# Shaping a nanobody against a dioxygenase ferredoxin subunit

The target is the ferredoxin subunit of a bifunctional 3-phenylpropionate/cinnamic acid dioxygenase from Chthonomonadetes: MRKRYHEVARVGDVPPGTGIPIALPGDPECVLYCTEAGEHFASTALCPHQNERLDRGRLEGCEVVCRRHHLRFDLRTGDCTNAGGYWLRTLDVKVEGGSILVGVWEDD

The starting binder is a 124-residue nanobody: QVQLQESGGGLVQAGGSLRLSCAASGRTFSLYAIGWFRQAPGKEREFVATVNWNGGTTVYADFVKGRFTLSRDNAKNMVYLQMNSLKPEDTAVYYCGATTNQMGITKVENYDYWGQGTQVTVSS

Here is the predicted structure of the unmutated complex.
């Protein structure tokens, strides 16, 4: 397998403190986040507890807060920080020039 | 549908080390959290360690913390369990398992795909 980066947005497309839905090969429902500090993160879109969409949640620092039951996920690690037994799958993000790229593992 | 193959088991003296490997084949290895479980004769399969989809976060059972290290190489479709300071009570068949379940990646019942196991025997 190799990691292949796909452009999903331009810098400035994601308002700070928000997330927007994006789609990737093999991962059709993902979210691209921009923190208030301007850092970008990506995850799968559904909160694992009750499948609430995380692009509709709020960002607090590097954590996304699901709006339904307020589970909190650290976007750097995917850990649920306020309950045990939940993990969020995250994807690698990099910014090159004006492009926001998300990494996808693909077969050679 | 992922297929898993364990290797690296064997006989080792107490205090020794082994490195177990879990090789995956099939599609989309990166969609799975990968965990190691073990089963001694007459006992239930029990959680040992698991690693999340990106290889950055690992969870260990308390009885192996500080002695075992789990790592993941998505480019090679491999998960490795480095077992140090082995004790006779670590003797078991070790299984790797795969799950897409984002709830309870430490729970055996949430794993859908399993290897056939590799025997680890630690002599005193």
């Amino acid at each position: 397998m190799r990691k292949r980066y796909h452009e999903v947005a331009r810098v400035g497309d994601v308002p700070p403190g928000t997330g927007i839905p994006i789609a990737l090969p093999g991962d059709p429902e993902c979210v691209l986040y921009c923190t208030e500090a301007g850092e970008h993160f990506a995850s799968t879109a559904l909160c694992p507890h009750q499948n609430e969409r995380l692009d509709r949640g709020r960002l607090e620092g590097c954590e996304v807060v699901c709006r339904r039951h307020h589970l909190r996920f650290d976007l750097r690690t995917g850990d649920c920080t306020n309950a045990g037994g939940y993990w969020l799958r995250t994807l690698d993000v990099k910014v090159e020039g004006g492009s926001i790229l998300v990494g996808v593992w693909e077969d050679d | 549908q992922v297929q898993l193959q364990e290797s690296g088991g064997g006989l080792v003296q107490a205090g020794g080390s082994l490195r177990l490997s879990c090789a995956a084949s099939g599609r989309t290895f990166s969609l799975y959290a990968i965990g190691w479980f073990r089963q001694a004769p007459g006992k239930e399969r029990e959680f040992v360690a698991t690693v999340n989809w990106n290889g950055g976060t690992t969870v260990y059972a308390d009885f192996v913390k500080g002695r075992f290290t789990l790592s993941r190489d998505n480019a090679k479709n491999m998960v490795y369990l480095q077992m140090n300071s082995l004790k006779p009570e670590d003797t078991a068949v070790y299984y790797c398992g795969a799950t897409t379940n984002q709830m309870g990646i430490t729970k055996v019942e949430n794993y859908d795909y399993w290897g056939q196991g590799t025997q680890v025997t630690v002599s005193s």

The site consists mostly of loops. The nanobody's CDR2 and CDR3 meet the target's G85–T90 stretch and nearby P48, T77 and D79, while CDR1 and the framework touch target M1 and W105. Numbering is sequential along each chain, rather than following an antibody scheme, and all mutations are in the binder. Every structure and binding outcome here is a computational prediction, and none has been measured.

Each design is built on the running best, initially the starting nanobody, and compared with it.

## The CDR1 and CDR2 contacts

S30→V + N54→T leaves predicted affinity about the same. Valine packs against target W105 as serine does, but threonine loses the hydrogen bonds that N54 makes to target T90. Small packing gains and losses elsewhere may balance the change. The pair is not kept.

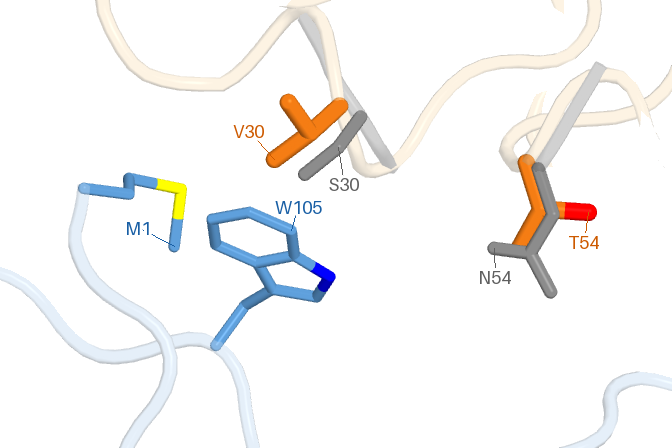
S30→V + N54→T near target M1 and W105, with the old binder overlaid on the new pose; old side chains are gray, new ones orange and target residues blue. Only one of the repeated predictions is pictured each time, with dashes for its possible hydrogen bonds; some don't hold up in repeat predictions, and the text doesn't count them.

F29→W + T57→N is predicted to bind much worse. F29 rests on target M1 and T57 on target D79, and with both enlarged the nanobody has no reliable placement. Crowding is plausible at either position.

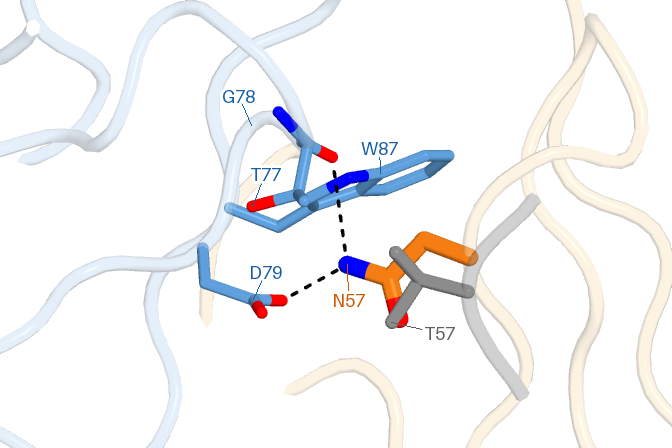
T57→N beside target T77, D79 and W87.

## Target W87 and the flanking contacts

Q102→V comes out far behind in the prediction. Binder Q102 packs on target P48 and hydrogen-bonds to the backbone of target W87, partly through its own backbone. The mutant's binding mode is uncertain. Valine branches close to the main chain and may disturb that backbone pairing.

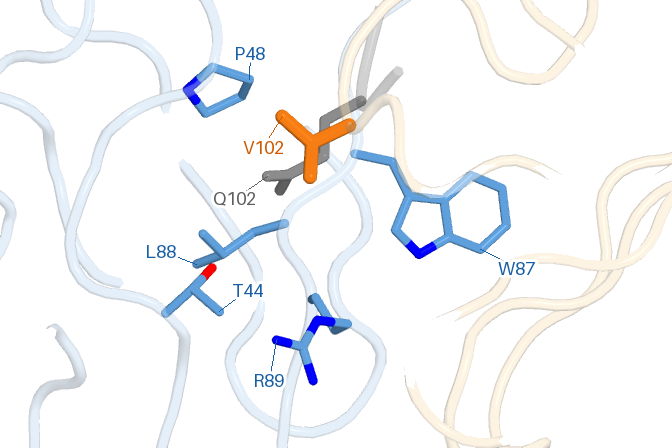
Q102→V among target P48, W87, L88 and R89.

With V59→F, predicted affinity decreases sharply. The compact valine lies against target W87, whereas the phenylalanine variant yields no trustworthy complex. Both side chains are hydrophobic, so the likely difficulty is fitting a ring into this space.

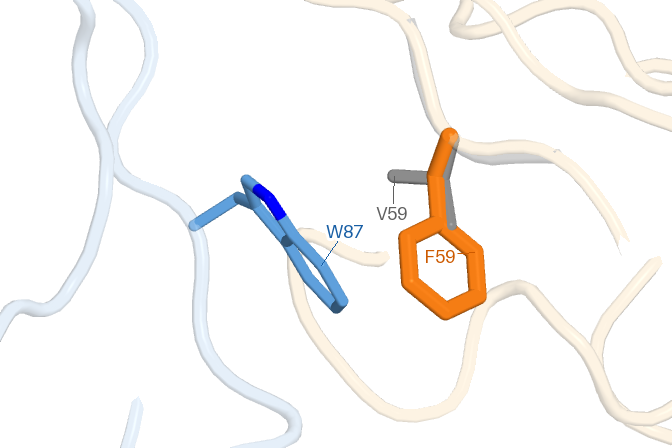
V59→F beside target W87, overlaid on the earlier pose.

N54→D is expected to reduce affinity greatly. Aspartate has asparagine's shape but exchanges a hydrogen-bond donor for a negative charge next to target T90, and the docking becomes unreliable. Since the threonine design loses the T90 bonds without an overall penalty, the charge may matter more than any missing bond.

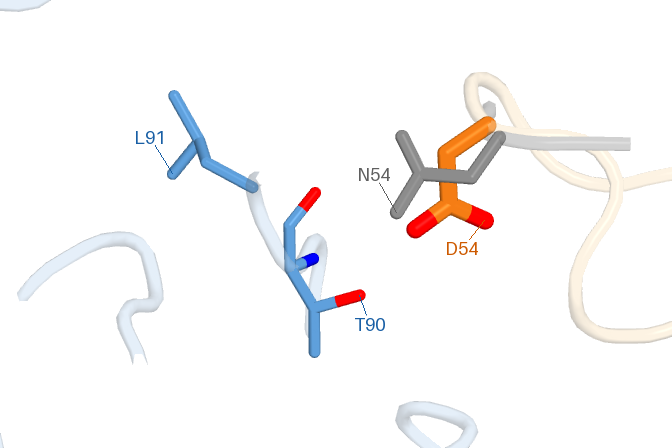
N54→D near target T90 and L91, overlaid on the earlier pose.

Predicted binding is also much weaker with S30→K. Binder S30 sits against target W105, and no clear binding mode emerges with lysine. A spot that accepts serine or, in a double mutant, valine may be unsuited to a long, charged side chain.

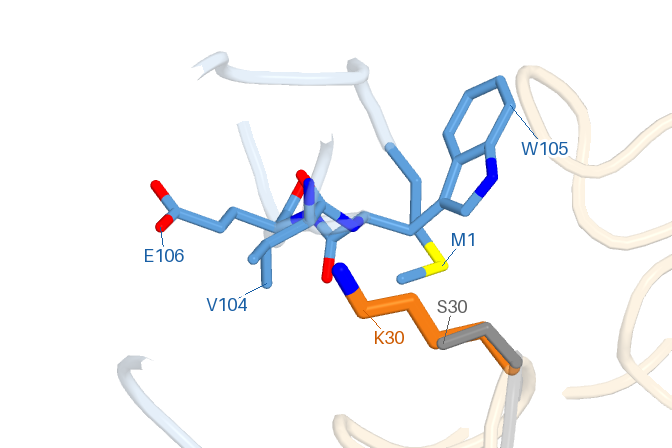
S30→K near target M1, W105 and E106, overlaid on the earlier pose.

## CDR3 and its neighbours along target G85 to W87

T57→Q + M103→I falls far behind in the prediction. It lengthens the side chain facing target D79 and replaces the flexible methionine on target P48 and Y86 with a branched residue. The complex is poorly defined, and either mutation could be responsible.

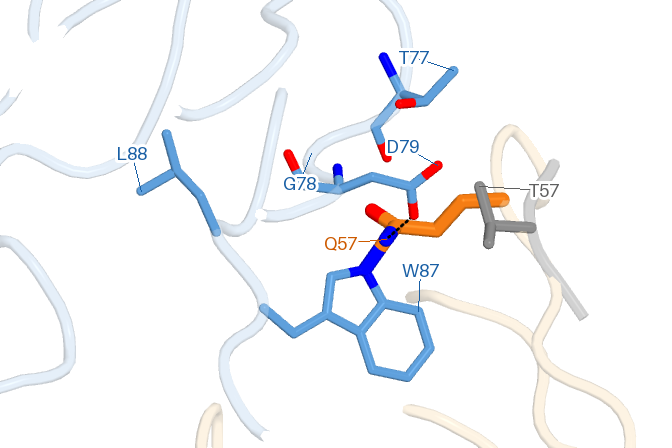
T57→Q near target T77, D79 and W87.

M103→H on its own is predicted to bind far worse, again without a dependable placement. Methionine can bend to follow target P48 and Y86, which a shorter, rigid imidazole side chain may be unable to do.

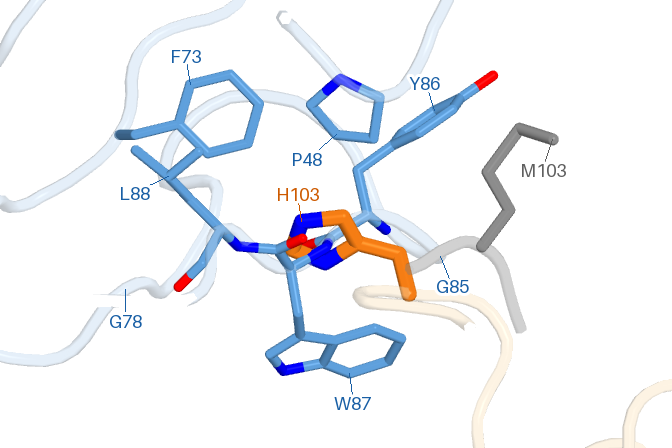
M103→H among target P48, G85, Y86 and W87, overlaid on the earlier pose.

For Q102→L, predicted affinity drops steeply. Leucine moves the branch farther from the backbone than valine does, yet the arrangement against target P48 and W87 is still unresolved. This suggests a more general problem with hydrophobic bulk at binder position 102.

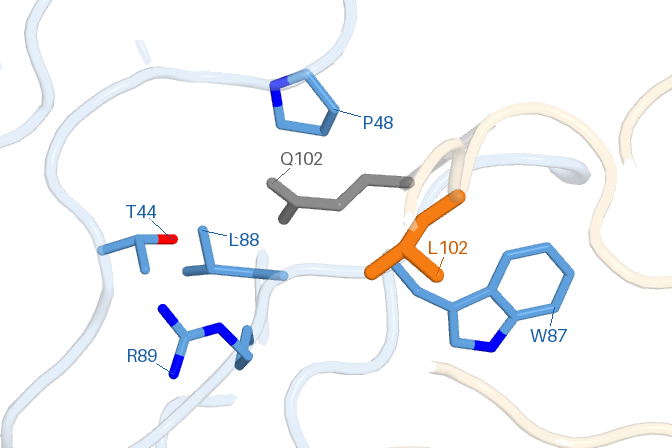
Q102→L among target P48, W87, L88 and R89, overlaid on the earlier pose.

G104→W is expected to reduce affinity, though less drastically. Binder G104 forms a backbone hydrogen bond with target G85, and the tryptophan variant cannot be positioned with confidence. Two glycines allow a close approach of main chains that an indole could obstruct.

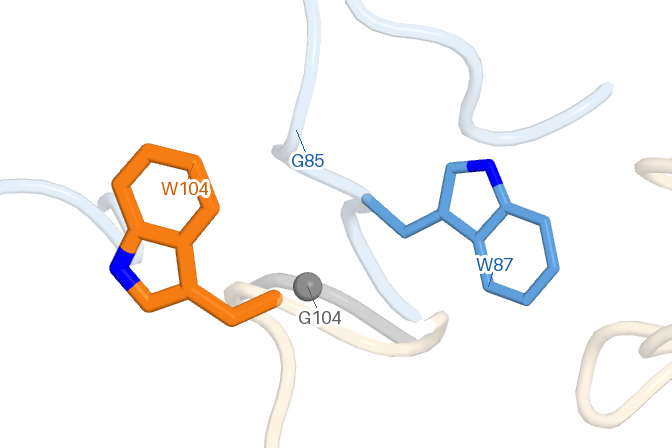
G104→W beside target G85 and W87.

Q102→G + M103→K comes out ahead in the prediction. Glycine gives up glutamine's packing on target P48 but retains the backbone-to-backbone bond with target W87. Lysine packs on target Y86, as methionine does, and trades P48 for target H49, which it both packs against and hydrogen-bonds at the backbone. Binder T50 and I105 also gain packing on target W87 and G85, respectively.

Glycine may ease the loop's approach, while lysine offers a flexible hydrocarbon stem with a donor at its tip. Their separate contributions are unknown, and both enter the running best.

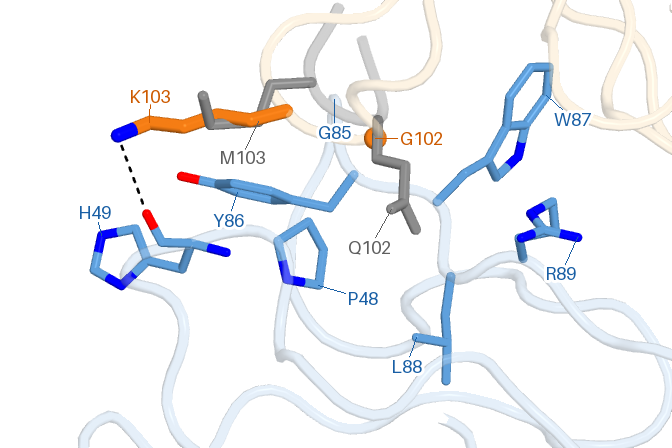
Q102→G + M103→K among target P48, H49, Y86 and W87.

On this background, V59→L + G102→W is predicted to bind much worse. Both original residues contact target W87, V59 through packing and G102 through its backbone. Enlarging the two leaves no convincing complex, possibly because the space around W87 is overfilled.

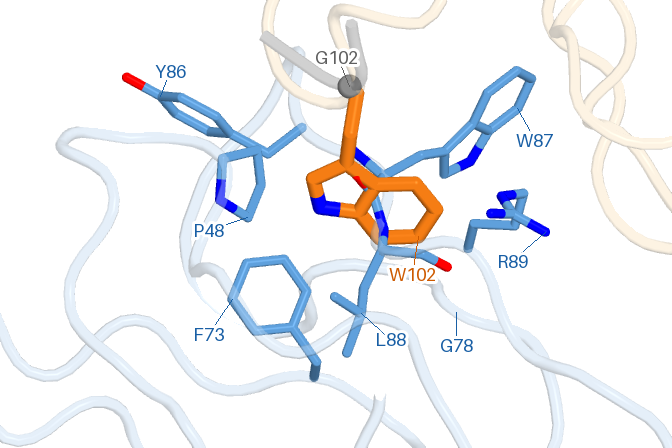
G102→W near target P48, Y86, W87 and R89, overlaid on the earlier pose.

## CDR2 and CDR3 at the rim of the site

With T58→Y, predicted binding is far weaker. Binder T58 only grazes target W87, and tyrosine makes no persistent contact with the target. Binder I105 also loses its packing on target G85, but these small changes do not explain so large a decline.

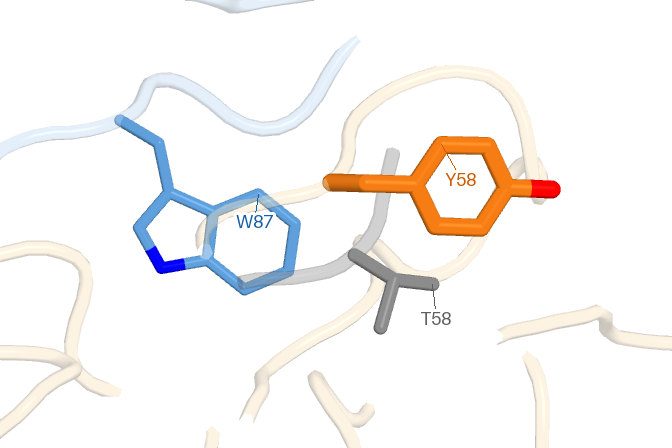
T58→Y near target W87.

Predicted affinity increases with T57→S + T106→Y. In the running best, T57 hydrogen-bonds to target D79 and packs on both D79 and target W87. Serine keeps the bond and the W87 packing with one methyl group fewer. Tyrosine reaches target G85, with which T106 has no stable contact, and binder T28 gains a hydrogen bond to target D107.

A glycine leaves its backbone exposed, so target G85 may offer a good surface for an aromatic ring. Neither mutation is tested alone, and both are carried forward.

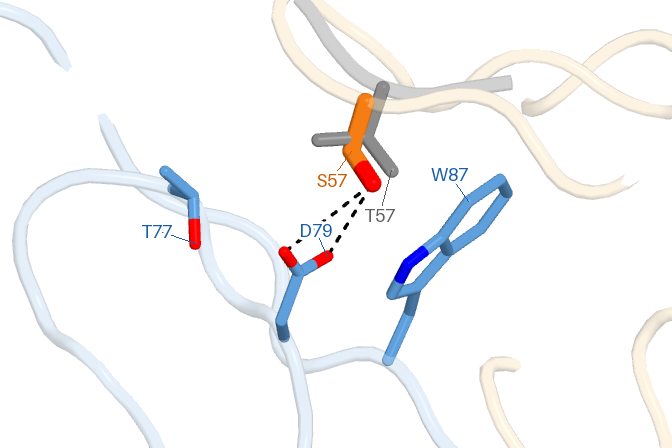
T57→S beside target T77, D79 and W87.

N54→L + K103→Y is expected to reduce affinity severely. It removes the amide that bonds to target T90 and the lysine that reaches target H49 and Y86, leaving the binding mode in doubt. A poorly fitting ring at 103 would agree with the histidine result, although leucine may contribute too.

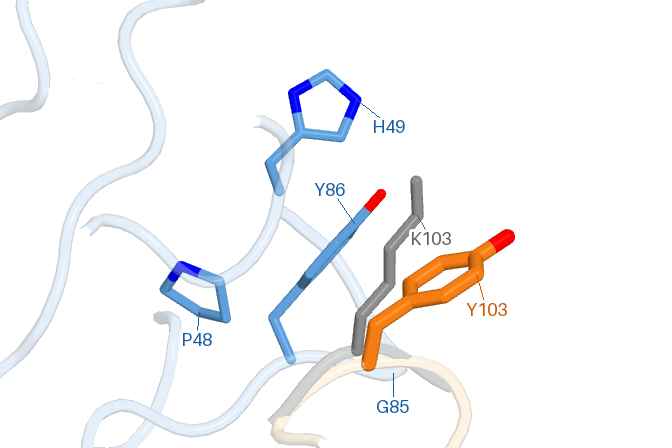
K103→Y among target P48, H49, G85 and Y86.

S30→G + I105→E comes out far behind in the prediction, with no settled placement. Here binder S30 packs on target M1 and W105, while binder I105 packs on target G85 and W87 and pairs its backbone with G85. Glycine removes contact surface, and glutamate brings a charge to a nonpolar contact. Either could be costly.

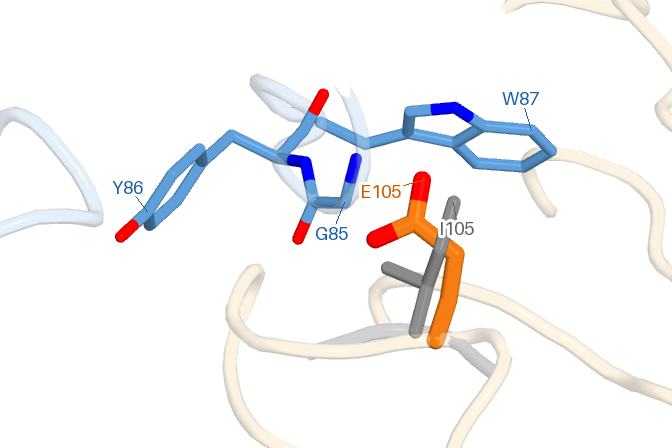
I105→E beside target G85, Y86 and W87.

G102→W alone is predicted to bind much worse, and the pairing with target W87 can no longer be modelled reliably. Tryptophan thus joins valine and leucine in suggesting that this position rejects hydrophobic bulk. It could also account for the earlier double mutant's result, leaving the effect of V59→L unknown.

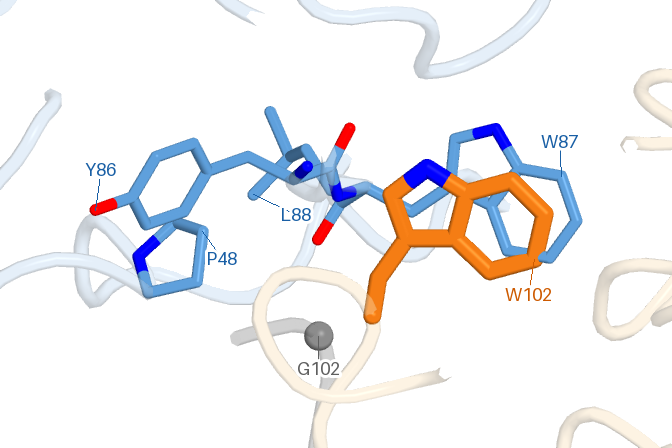
G102→W near target P48, Y86, W87 and L88, overlaid on the earlier pose.

N101→Q is expected to enhance affinity and joins the running best. Neither amide makes a lasting contact with the target. Elsewhere, binder S57 gains a hydrogen bond to target W87, while binder N77 and K103 lose packing on target M1 and H49, respectively. A subtle shift of CDR3 is possible, but the contacts give no clear explanation.

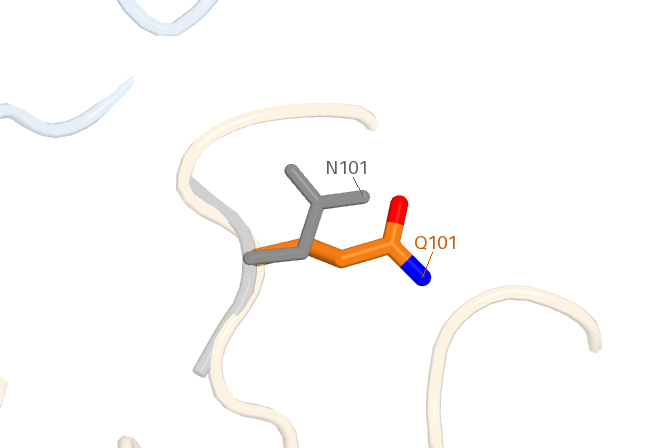
N101→Q, with no target residue close enough to be drawn.

## The assembled interface

The best design overall carries T57→S + N101→Q + Q102→G + M103→K + T106→Y. It has a confidently modelled interface and is predicted to bind far better than the starting nanobody.

Its sequence is: QVQLQESGGGLVQAGGSLRLSCAASGRTFSLYAIGWFRQAPGKEREFVATVNWNGGSTVYADFVKGRFTLSRDNAKNMVYLQMNSLKPEDTAVYYCGATTQGKGIYKVENYDYWGQGTQVTVSS

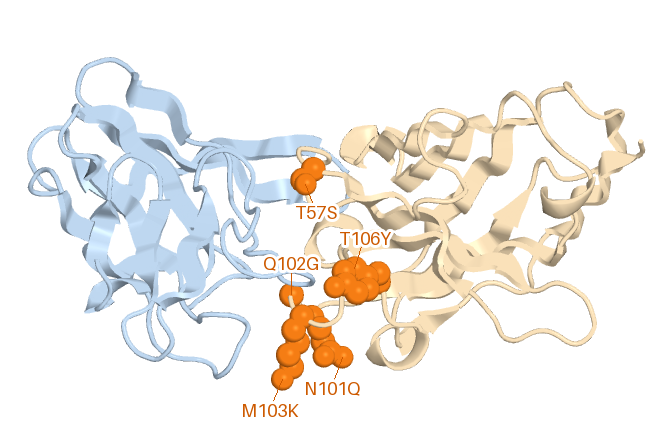
The whole final complex, with the target pale blue, the binder pale orange and the mutated side chains as orange spheres.

## What the target asks of a binder

The predictions favor an interface centred on target W87, surrounded by binder A33, T50, N52, W53, S57, V59 and I105. Alongside it, binder G102, G104 and I105 make backbone hydrogen bonds to target W87 and G85. The preferred CDR3 has glycines at 102 and 104, a long, flexible side chain at 103 against target Y86, and a hydrophobic residue at 105. Tyrosine at 106 covers target G85, although its predicted benefit is shared with S57.

Around this core, the predictions favor a small hydroxyl residue at binder 57 facing target D79, a neutral polar residue at 54 near target T90, and glutamine over asparagine at 101. Binder F29, a compact residue at 30, and framework N74 and A75 hold the patch formed by target M1 and W105, while binder T28 bonds to target D107.

The changes to avoid are hydrophobic bulk at binder 102, aromatic rings at 58, 59, 103 or 104, a negative charge at 54 and lysine at 30. Longer amides at 57 and glutamate at 105 are also suspect, though they appear only in double mutants.